# Minibinder design against a bacterial nuclear transport factor 2 family protein

Target sequence: MKKLLLLQLIALLFIACGKQPQQRYFAESAEIETLKSGIKAYETGDWDKWKSHFADTAKIFVNSTKPLTPEKRLEGLKAMTSAMSKYGFNHEKEYIEMVLDKEDETWVYYWATHKGTFASNNKELTIPVHLAVQFVNGKIAEEHIYFDGTEMNAEFAAIVAEKAKAEDTTEVSED

Starting minibinder, 63 residues: MVDDLSDEEIEILAEAYAQYKDMPNGPPMIRRIFLDIYEKKGITDPKDQARLFRRVHDKALDF

The site consists mostly of the target's strands, which present Tyr95, Tyr109, Trp111, His130, His144 and Tyr146, with loop residues such as Tyr25, Thr65 and Lys102 around them. The starting binder meets it through helices 2 and 3 and the loop before helix 2. All structures and binding effects described here are computed, and none has been measured.

Each candidate is made from the running best and compared with it. Edited residues are always the binder's, and the residues they contact are the target's.

## Helix 2 and the start of helix 3

The first candidate has phenylalanine in place of Leu35, a helix 2 residue with no steady target contact. The predicted effect is neutral, and the starting design stays. The ring reaches Pro128, Tyr146 and Phe147, so added contact alone does not ensure a gain.

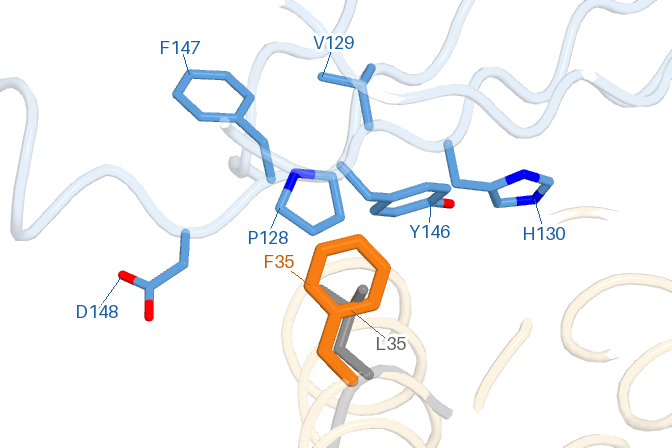
Phenylalanine in place of Leu35 near target Pro128, Tyr146 and Phe147, with the old side chain gray, the new one orange and target residues blue. In every panel, a dashed line is a polar contact in that particular model; the description keeps to bonds found in a majority of the models.

The next combines alanine in place of Ile12, serine in place of Pro28, leucine in place of Met29 and asparagine in place of Pro46. Ile12 and Met29 have no steady contacts. Pro28 in helix 2 rests on Ser64 and Thr65, and Pro46 in helix 3 on Lys93, Glu94 and Trp111. This candidate ranks higher, and all four edits carry forward.

Ser28 hydrogen-bonds to His144, while Asn46 bonds to the backbone of Lys93 and Trp111 and still packs on Trp111. Positions 12 and 29 remain out of contact, but the binder's Pro27 now meets Trp107 and its Arg32 meets Tyr146. Hydrogen bonds that proline's side chain cannot make plausibly help, though no edit is isolated.

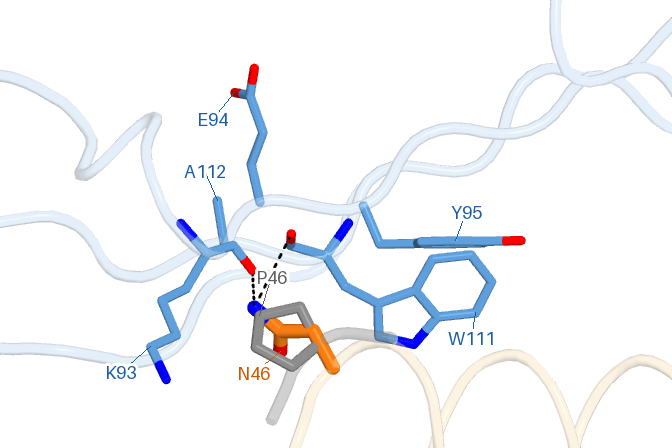
Asparagine in place of Pro46, with target Lys93, Glu94 and Trp111.

Another candidate takes histidine in place of Asp22, valine in place of Tyr38, leucine in place of Asn46 and glutamine in place of Phe63. Asp22 lies near the like charges of Glu103 and Glu105, Tyr38 packs on His130, Asn46 makes its backbone bonds, and Phe63 grazes Lys102. The set is computed to be strongly unfavorable, with no reliable pose. Losing the Asn46 amide and Tyr38 ring may outweigh any relief of repulsion.

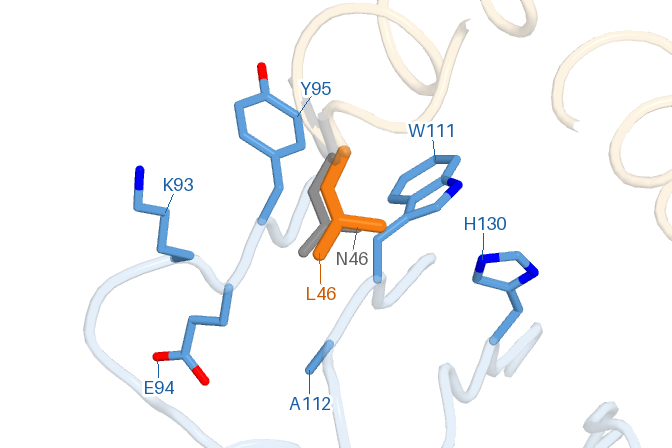
Leucine in place of Asn46, overlaid on the earlier pose beside target Lys93 and Trp111.

## The loop before helix 2

Aspartate in place of Asn25 alters a loop residue that lies against Thr65. The predicted effect is strongly negative, and the binder can no longer be placed with confidence. The contact alone does not explain this. Since the shape hardly changes, the new charge or the lost hydrogen-bond donor may be responsible.

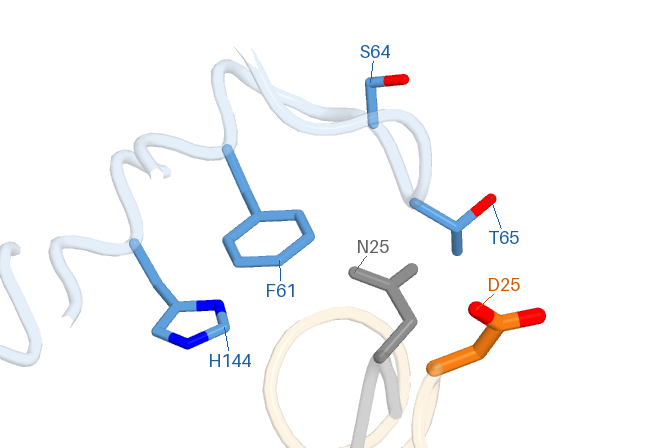
Aspartate in place of Asn25, with target Phe61, Ser64, Thr65 and His144.

## Facing His130, Tyr146 and Trp111

The following candidate has glycine in place of Pro24, alanine in place of Leu35, arginine in place of Tyr38 and lysine in place of Ala50. The binder's Pro24 brushes the target's Phe61, Leu35 now packs on His130 and Tyr146, Tyr38 on His130, and Ala50 on Tyr95 and Trp111. It ranks far lower and lacks a dependable pose. Thinner packing on His130 and a long, charged side chain against two aromatic rings are both plausible causes.

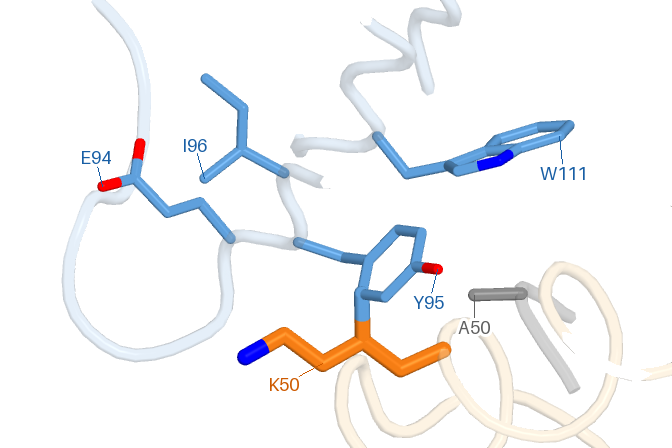
Lysine in place of Ala50, with target Tyr95 and Trp111.

Phenylalanine in place of Leu35 returns as a single edit, this time replacing a leucine that touches His130 and Tyr146. It is computed to be strongly favorable and joins the running best. Phe35 keeps both contacts and adds Asp148. The same edit was neutral in the starting design, so the intervening changes probably position helix 2 where a broad ring can pack well against these target rings.

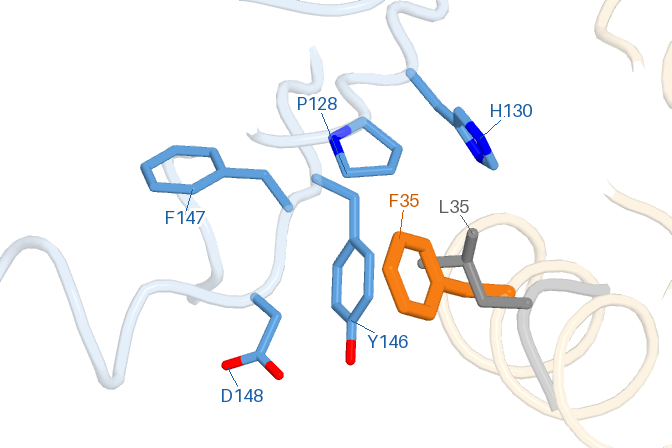
Phenylalanine in place of Leu35, with target His130, Tyr146 and Asp148.

Glycine in place of Phe35 is then paired with asparagine in place of His57. Phe35 covers the patch just described, and His57 in helix 3 hydrogen-bonds to Tyr25 and packs on it and Val99. The pair ranks much lower, without a credible pose. Glycine removes the ring and tends to destabilize helices, making it a likely contributor, although the edits are not separated.

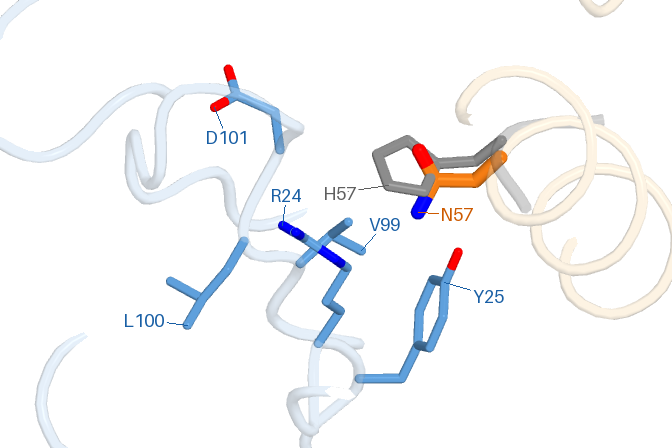
Asparagine in place of His57, overlaid on the earlier pose near target Tyr25 and Val99.

Next come glutamate in place of Ser28, serine in place of Phe35, leucine in place of Tyr38 and leucine in place of Phe53. Ser28 bonds to His144, Phe35 and Tyr38 share His130, and Phe53 lies on Tyr109 and Trp111. The predicted effect is sharply negative, and no convincing complex emerges. Removing three aromatic rings at once probably costs much of the packing.

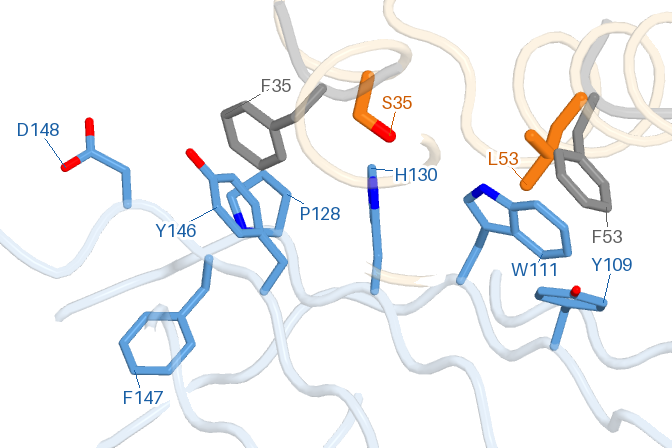
Serine in place of Phe35 and leucine in place of Phe53, overlaid on the earlier pose with target Tyr109, Trp111, His130 and Tyr146.

Aspartate in place of Asn46 and valine in place of Ala50 change two residues that pack on Trp111. Together they are computed to be very unfavorable, leaving the pose uncertain. Aspartate cannot donate side-chain hydrogen bonds to backbone carbonyls as asparagine can, and branched valine may crowd Tyr95 and Trp111.

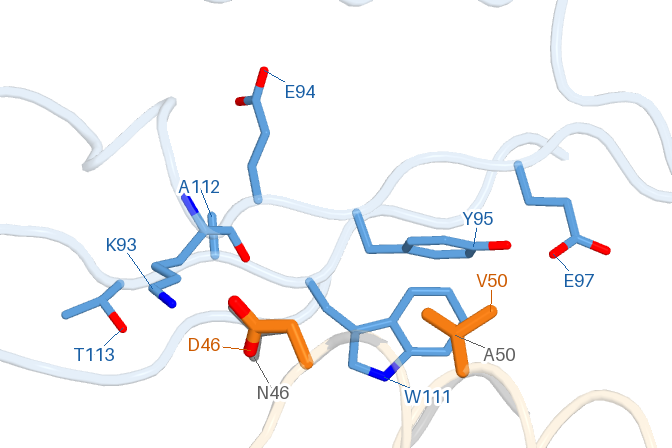
Aspartate in place of Asn46 and valine in place of Ala50, overlaid on the earlier pose near target Lys93, Tyr95 and Trp111.

## Around Ala132 and His144

This candidate has leucine in place of Arg31, which packs on Tyr109, Ala132 and Tyr146, and glutamine in place of His57, the partner of Tyr25 and Val99. It ranks higher and becomes the running best.

Leu31 nestles against His130, Leu131, Ala132, His144 and Tyr146. Gln57 only skims Tyr25, Val99 and Tyr109, and the binder's Leu61 loses a backbone bond to Lys102. A compact hydrophobic side chain likely suits this patch better than a partly buried charge, but neither edit is tested alone.

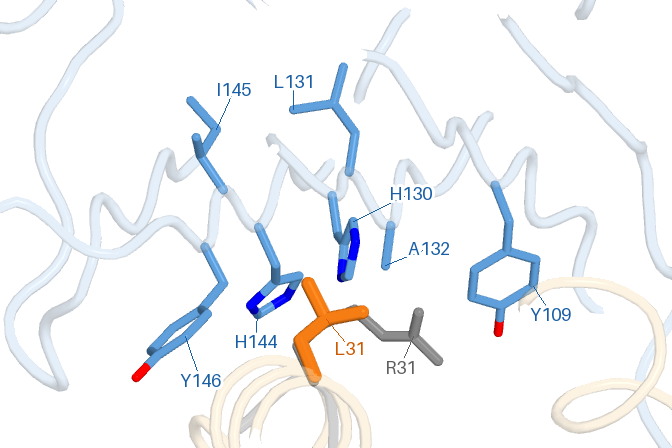
Leucine in place of Arg31, with target His130, Leu131, Ala132, His144 and Tyr146.

Glutamate in place of Ser28 now appears by itself, at a residue with both backbone and side-chain hydrogen bonds to His144. The predicted effect is large and negative, with no trustworthy pose. Since proline and serine both permit a pose here, the space probably accepts compact, uncharged residues more readily than a long acid.

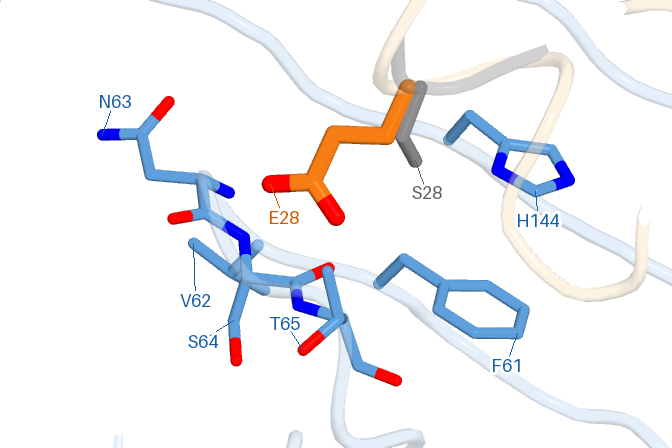
Glutamate in place of Ser28, overlaid on the earlier pose among target Phe61, Ser64, Thr65 and His144.

## The aromatic face and its charged rim

One candidate brings isoleucine in place of Arg32, serine in place of Ala50, glutamine in place of Asp58 and lysine in place of Phe63. Arg32 touches Tyr146, Ala50 touches Tyr95 and Trp111, Asp58 bonds to and packs on Tyr25, and Phe63 grazes Lys102. It ranks far lower.

Ile32 and Ser50 keep the same partners, while Gln58 and Lys63 make backbone hydrogen bonds with Tyr25 and Lys102. Packing on Tyr25 from position 58 is lost, as is the bond from the binder's Asn46 to the Trp111 backbone. A hydroxyl against the aromatic rings may unsettle helix 3, but these modest shifts do not fully explain the drop.

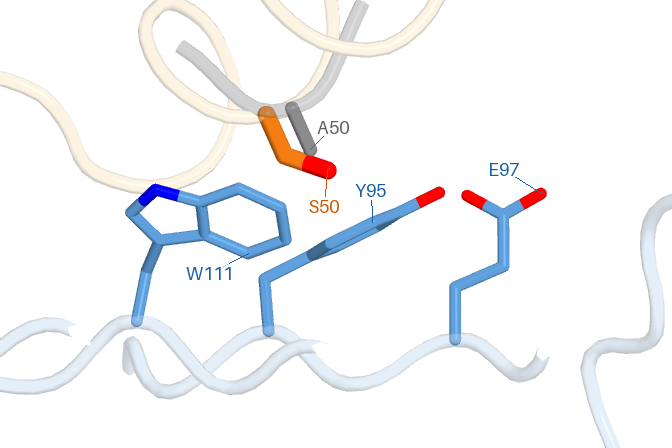
Serine in place of Ala50, with target Tyr95, Glu97 and Trp111.

Two charges are reversed by glutamate in place of Lys21 and glutamate in place of Arg51. Lys21, in helix 1, forms salt bridges with Asp101 and Glu105 and packs on Trp107; Arg51 has no steady partner. The ranking is essentially unchanged, so neither edit is kept. Glu21 pairs with Lys102 instead, and Glu51 stays out of contact. This rim of mixed charges seems able to accommodate either sign.

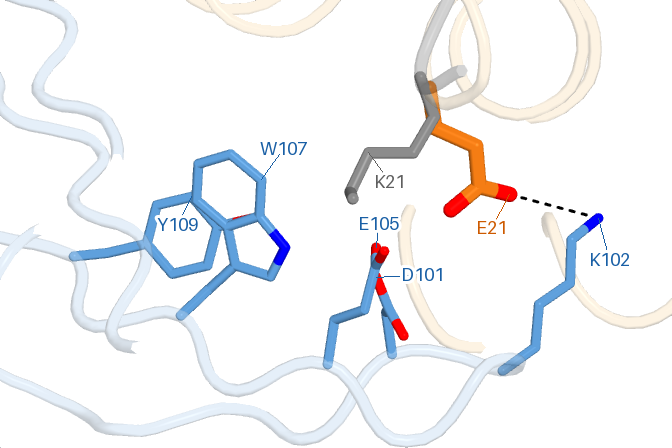
Glutamate in place of Lys21, with target Asp101, Lys102, Glu105 and Trp107.

The next set is glutamine in place of Leu31, leucine in place of Phe35, tyrosine in place of Asn46 and tyrosine in place of Phe63. Leu31 and Phe35 both pack on His130 and Tyr146, Asn46 bonds to the target backbone, and Phe63 lightly meets Lys102. It is computed to be highly unfavorable, and the pose is unresolved. Reversing the Phe35 gain, making position 31 polar and adding bulk at 46 could each contribute.

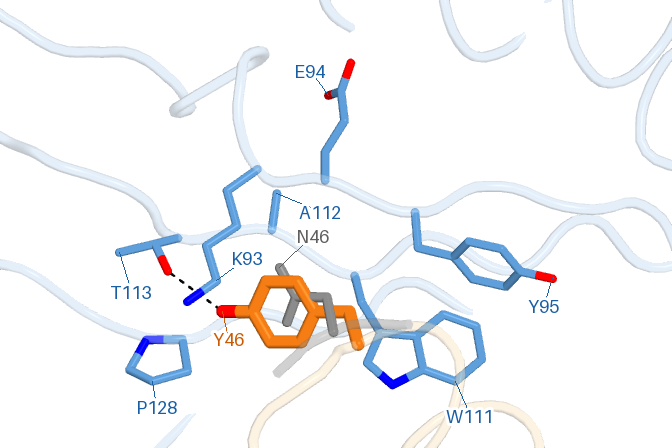
Tyrosine in place of Asn46, with target Lys93, Glu94 and Trp111.

Methionine in place of Pro27 changes a helix 2 residue resting on Trp107 and His144. The predicted effect is negligible, and proline stays. Met27 also reaches Tyr109 and Ala132, but the binder's Leu31 loses His130 and its Asn25 loses Thr65. Gains and losses may simply cancel.

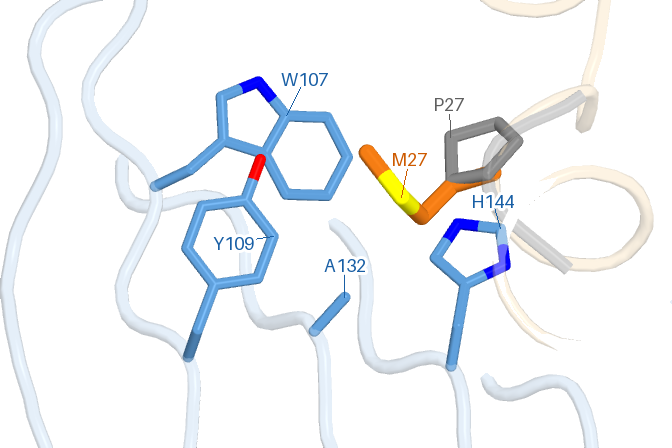
Methionine in place of Pro27, with target Trp107, Tyr109, Ala132 and His144.

## Helix 3 against Tyr95 and Trp111

Tryptophan in place of Ala50 and isoleucine in place of Phe53 alter neighbors on Trp111, which also touch Tyr95 and Tyr109, respectively. The candidate ranks much lower and has no well-defined pose. An indole probably cannot fit where a methyl sits, and isoleucine lacks phenylalanine's flat packing surface.

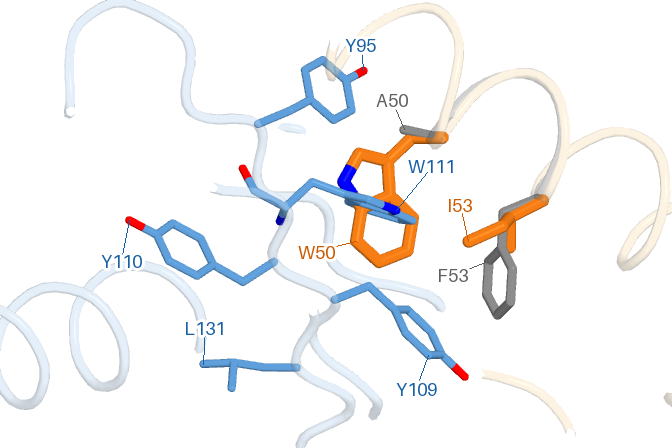
Tryptophan in place of Ala50 and isoleucine in place of Phe53, overlaid on the earlier pose with target Tyr95, Tyr109 and Trp111.

Another combines tyrosine in place of Leu31, tyrosine in place of Arg32, aspartate in place of Asn46 and phenylalanine in place of Ala50. The first two positions contact Tyr146 and the other two Trp111. The predicted effect is heavily negative, with no secure placement of the binder. Three new rings may overfill the interface, while the Asn46 amide is lost again.

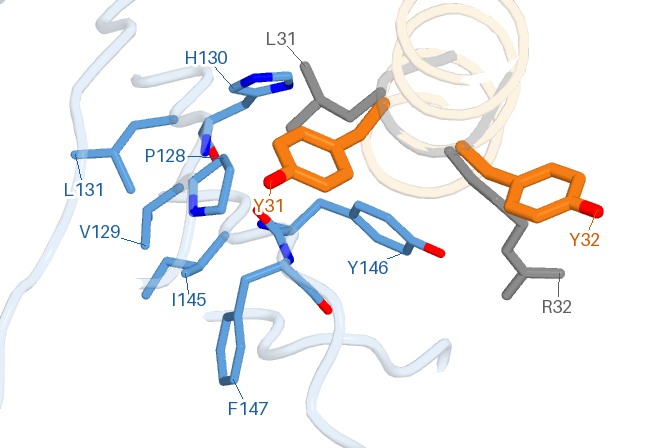
Tyrosines in place of Leu31 and Arg32, overlaid on the earlier pose near target His130, Leu131 and Tyr146.

Glycine in place of Ala50 removes only the methyl that packs on Tyr95 and Trp111. This is computed to be strongly unfavorable. Gly50 scarcely reaches either ring, and other binder contacts disappear: Asn46 with the Trp111 backbone, Gln49 with His130 and Leu31 with Tyr146. The methyl probably both fills a small space and steadies the helix.

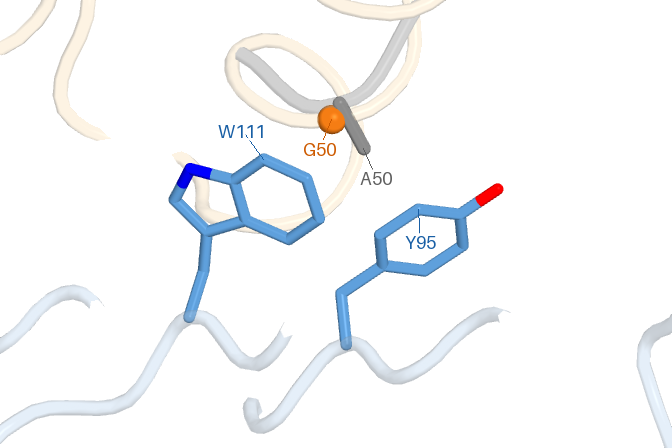
Glycine in place of Ala50, with target Tyr95 and Trp111.

A further candidate has serine in place of Asn25, isoleucine in place of Gln49, methionine in place of Ala50 and valine in place of Phe53. Asn25 touches Thr65, the other three pack on Trp111, and Gln49 also hydrogen-bonds to His130. It ranks far lower, again without a reliable pose. Reshaping so much of the surface against Trp111 likely spoils the fit, though no single cause can be assigned.

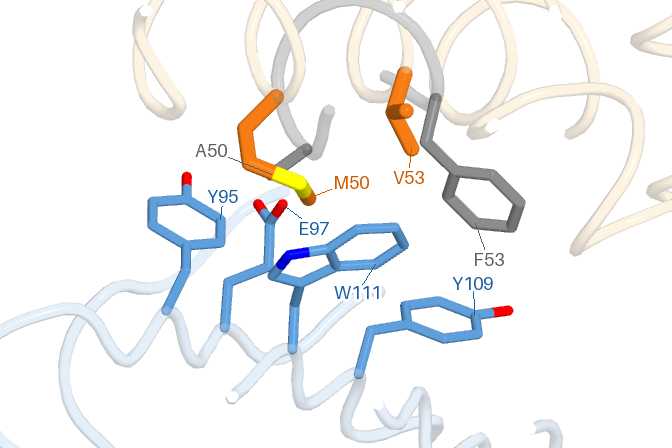
Methionine in place of Ala50 and valine in place of Phe53, with target Tyr95, Tyr109 and Trp111.

## The whole interface

The best design overall is the one that introduced Leu31 and Gln57, and it also carries Ala12, Ser28, Leu29, Phe35 and Asn46. It ranks far higher than the start, with a confidently predicted interface.

Final sequence: MVDDLSDEEIEALAEAYAQYKDMPNGPSLILRIFFDIYEKKGITDNKDQARLFRRVQDKALDF

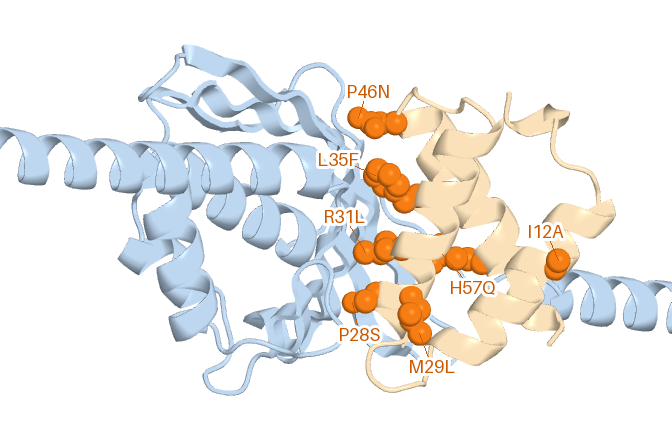
The final complex, with the target pale blue, the binder pale orange and side chains that differ from the start as orange spheres.

The predictions favor two helices fitted closely to the target's aromatic strands. On helix 2, they favor a small hydrogen-bonding residue at 28 for His144, a medium hydrophobic residue at 31 over Ala132, and phenylalanine at 35 against His130 and Tyr146. The benefit of that ring depends on the surrounding design.

On helix 3, they favor alanine at 50 against Tyr95 and Trp111, an amide at 46 for the target backbone, and a retained ring at 53 over Tyr109 and Trp111. The evidence for 31, 46 and 53 comes only from combined edits. The binder's Tyr38 and Gln49 add contacts with His130, its Arg54 pairs with Glu97, and its Asp58 bonds to Tyr25.

Binder positions 21, 27 and 51 appear more tolerant. The clearest things to avoid, each computed to be costly alone, are aspartate at 25, glutamate at 28 and glycine at 50. Every candidate with a larger residue at 50 also ranks far lower, although each includes other edits.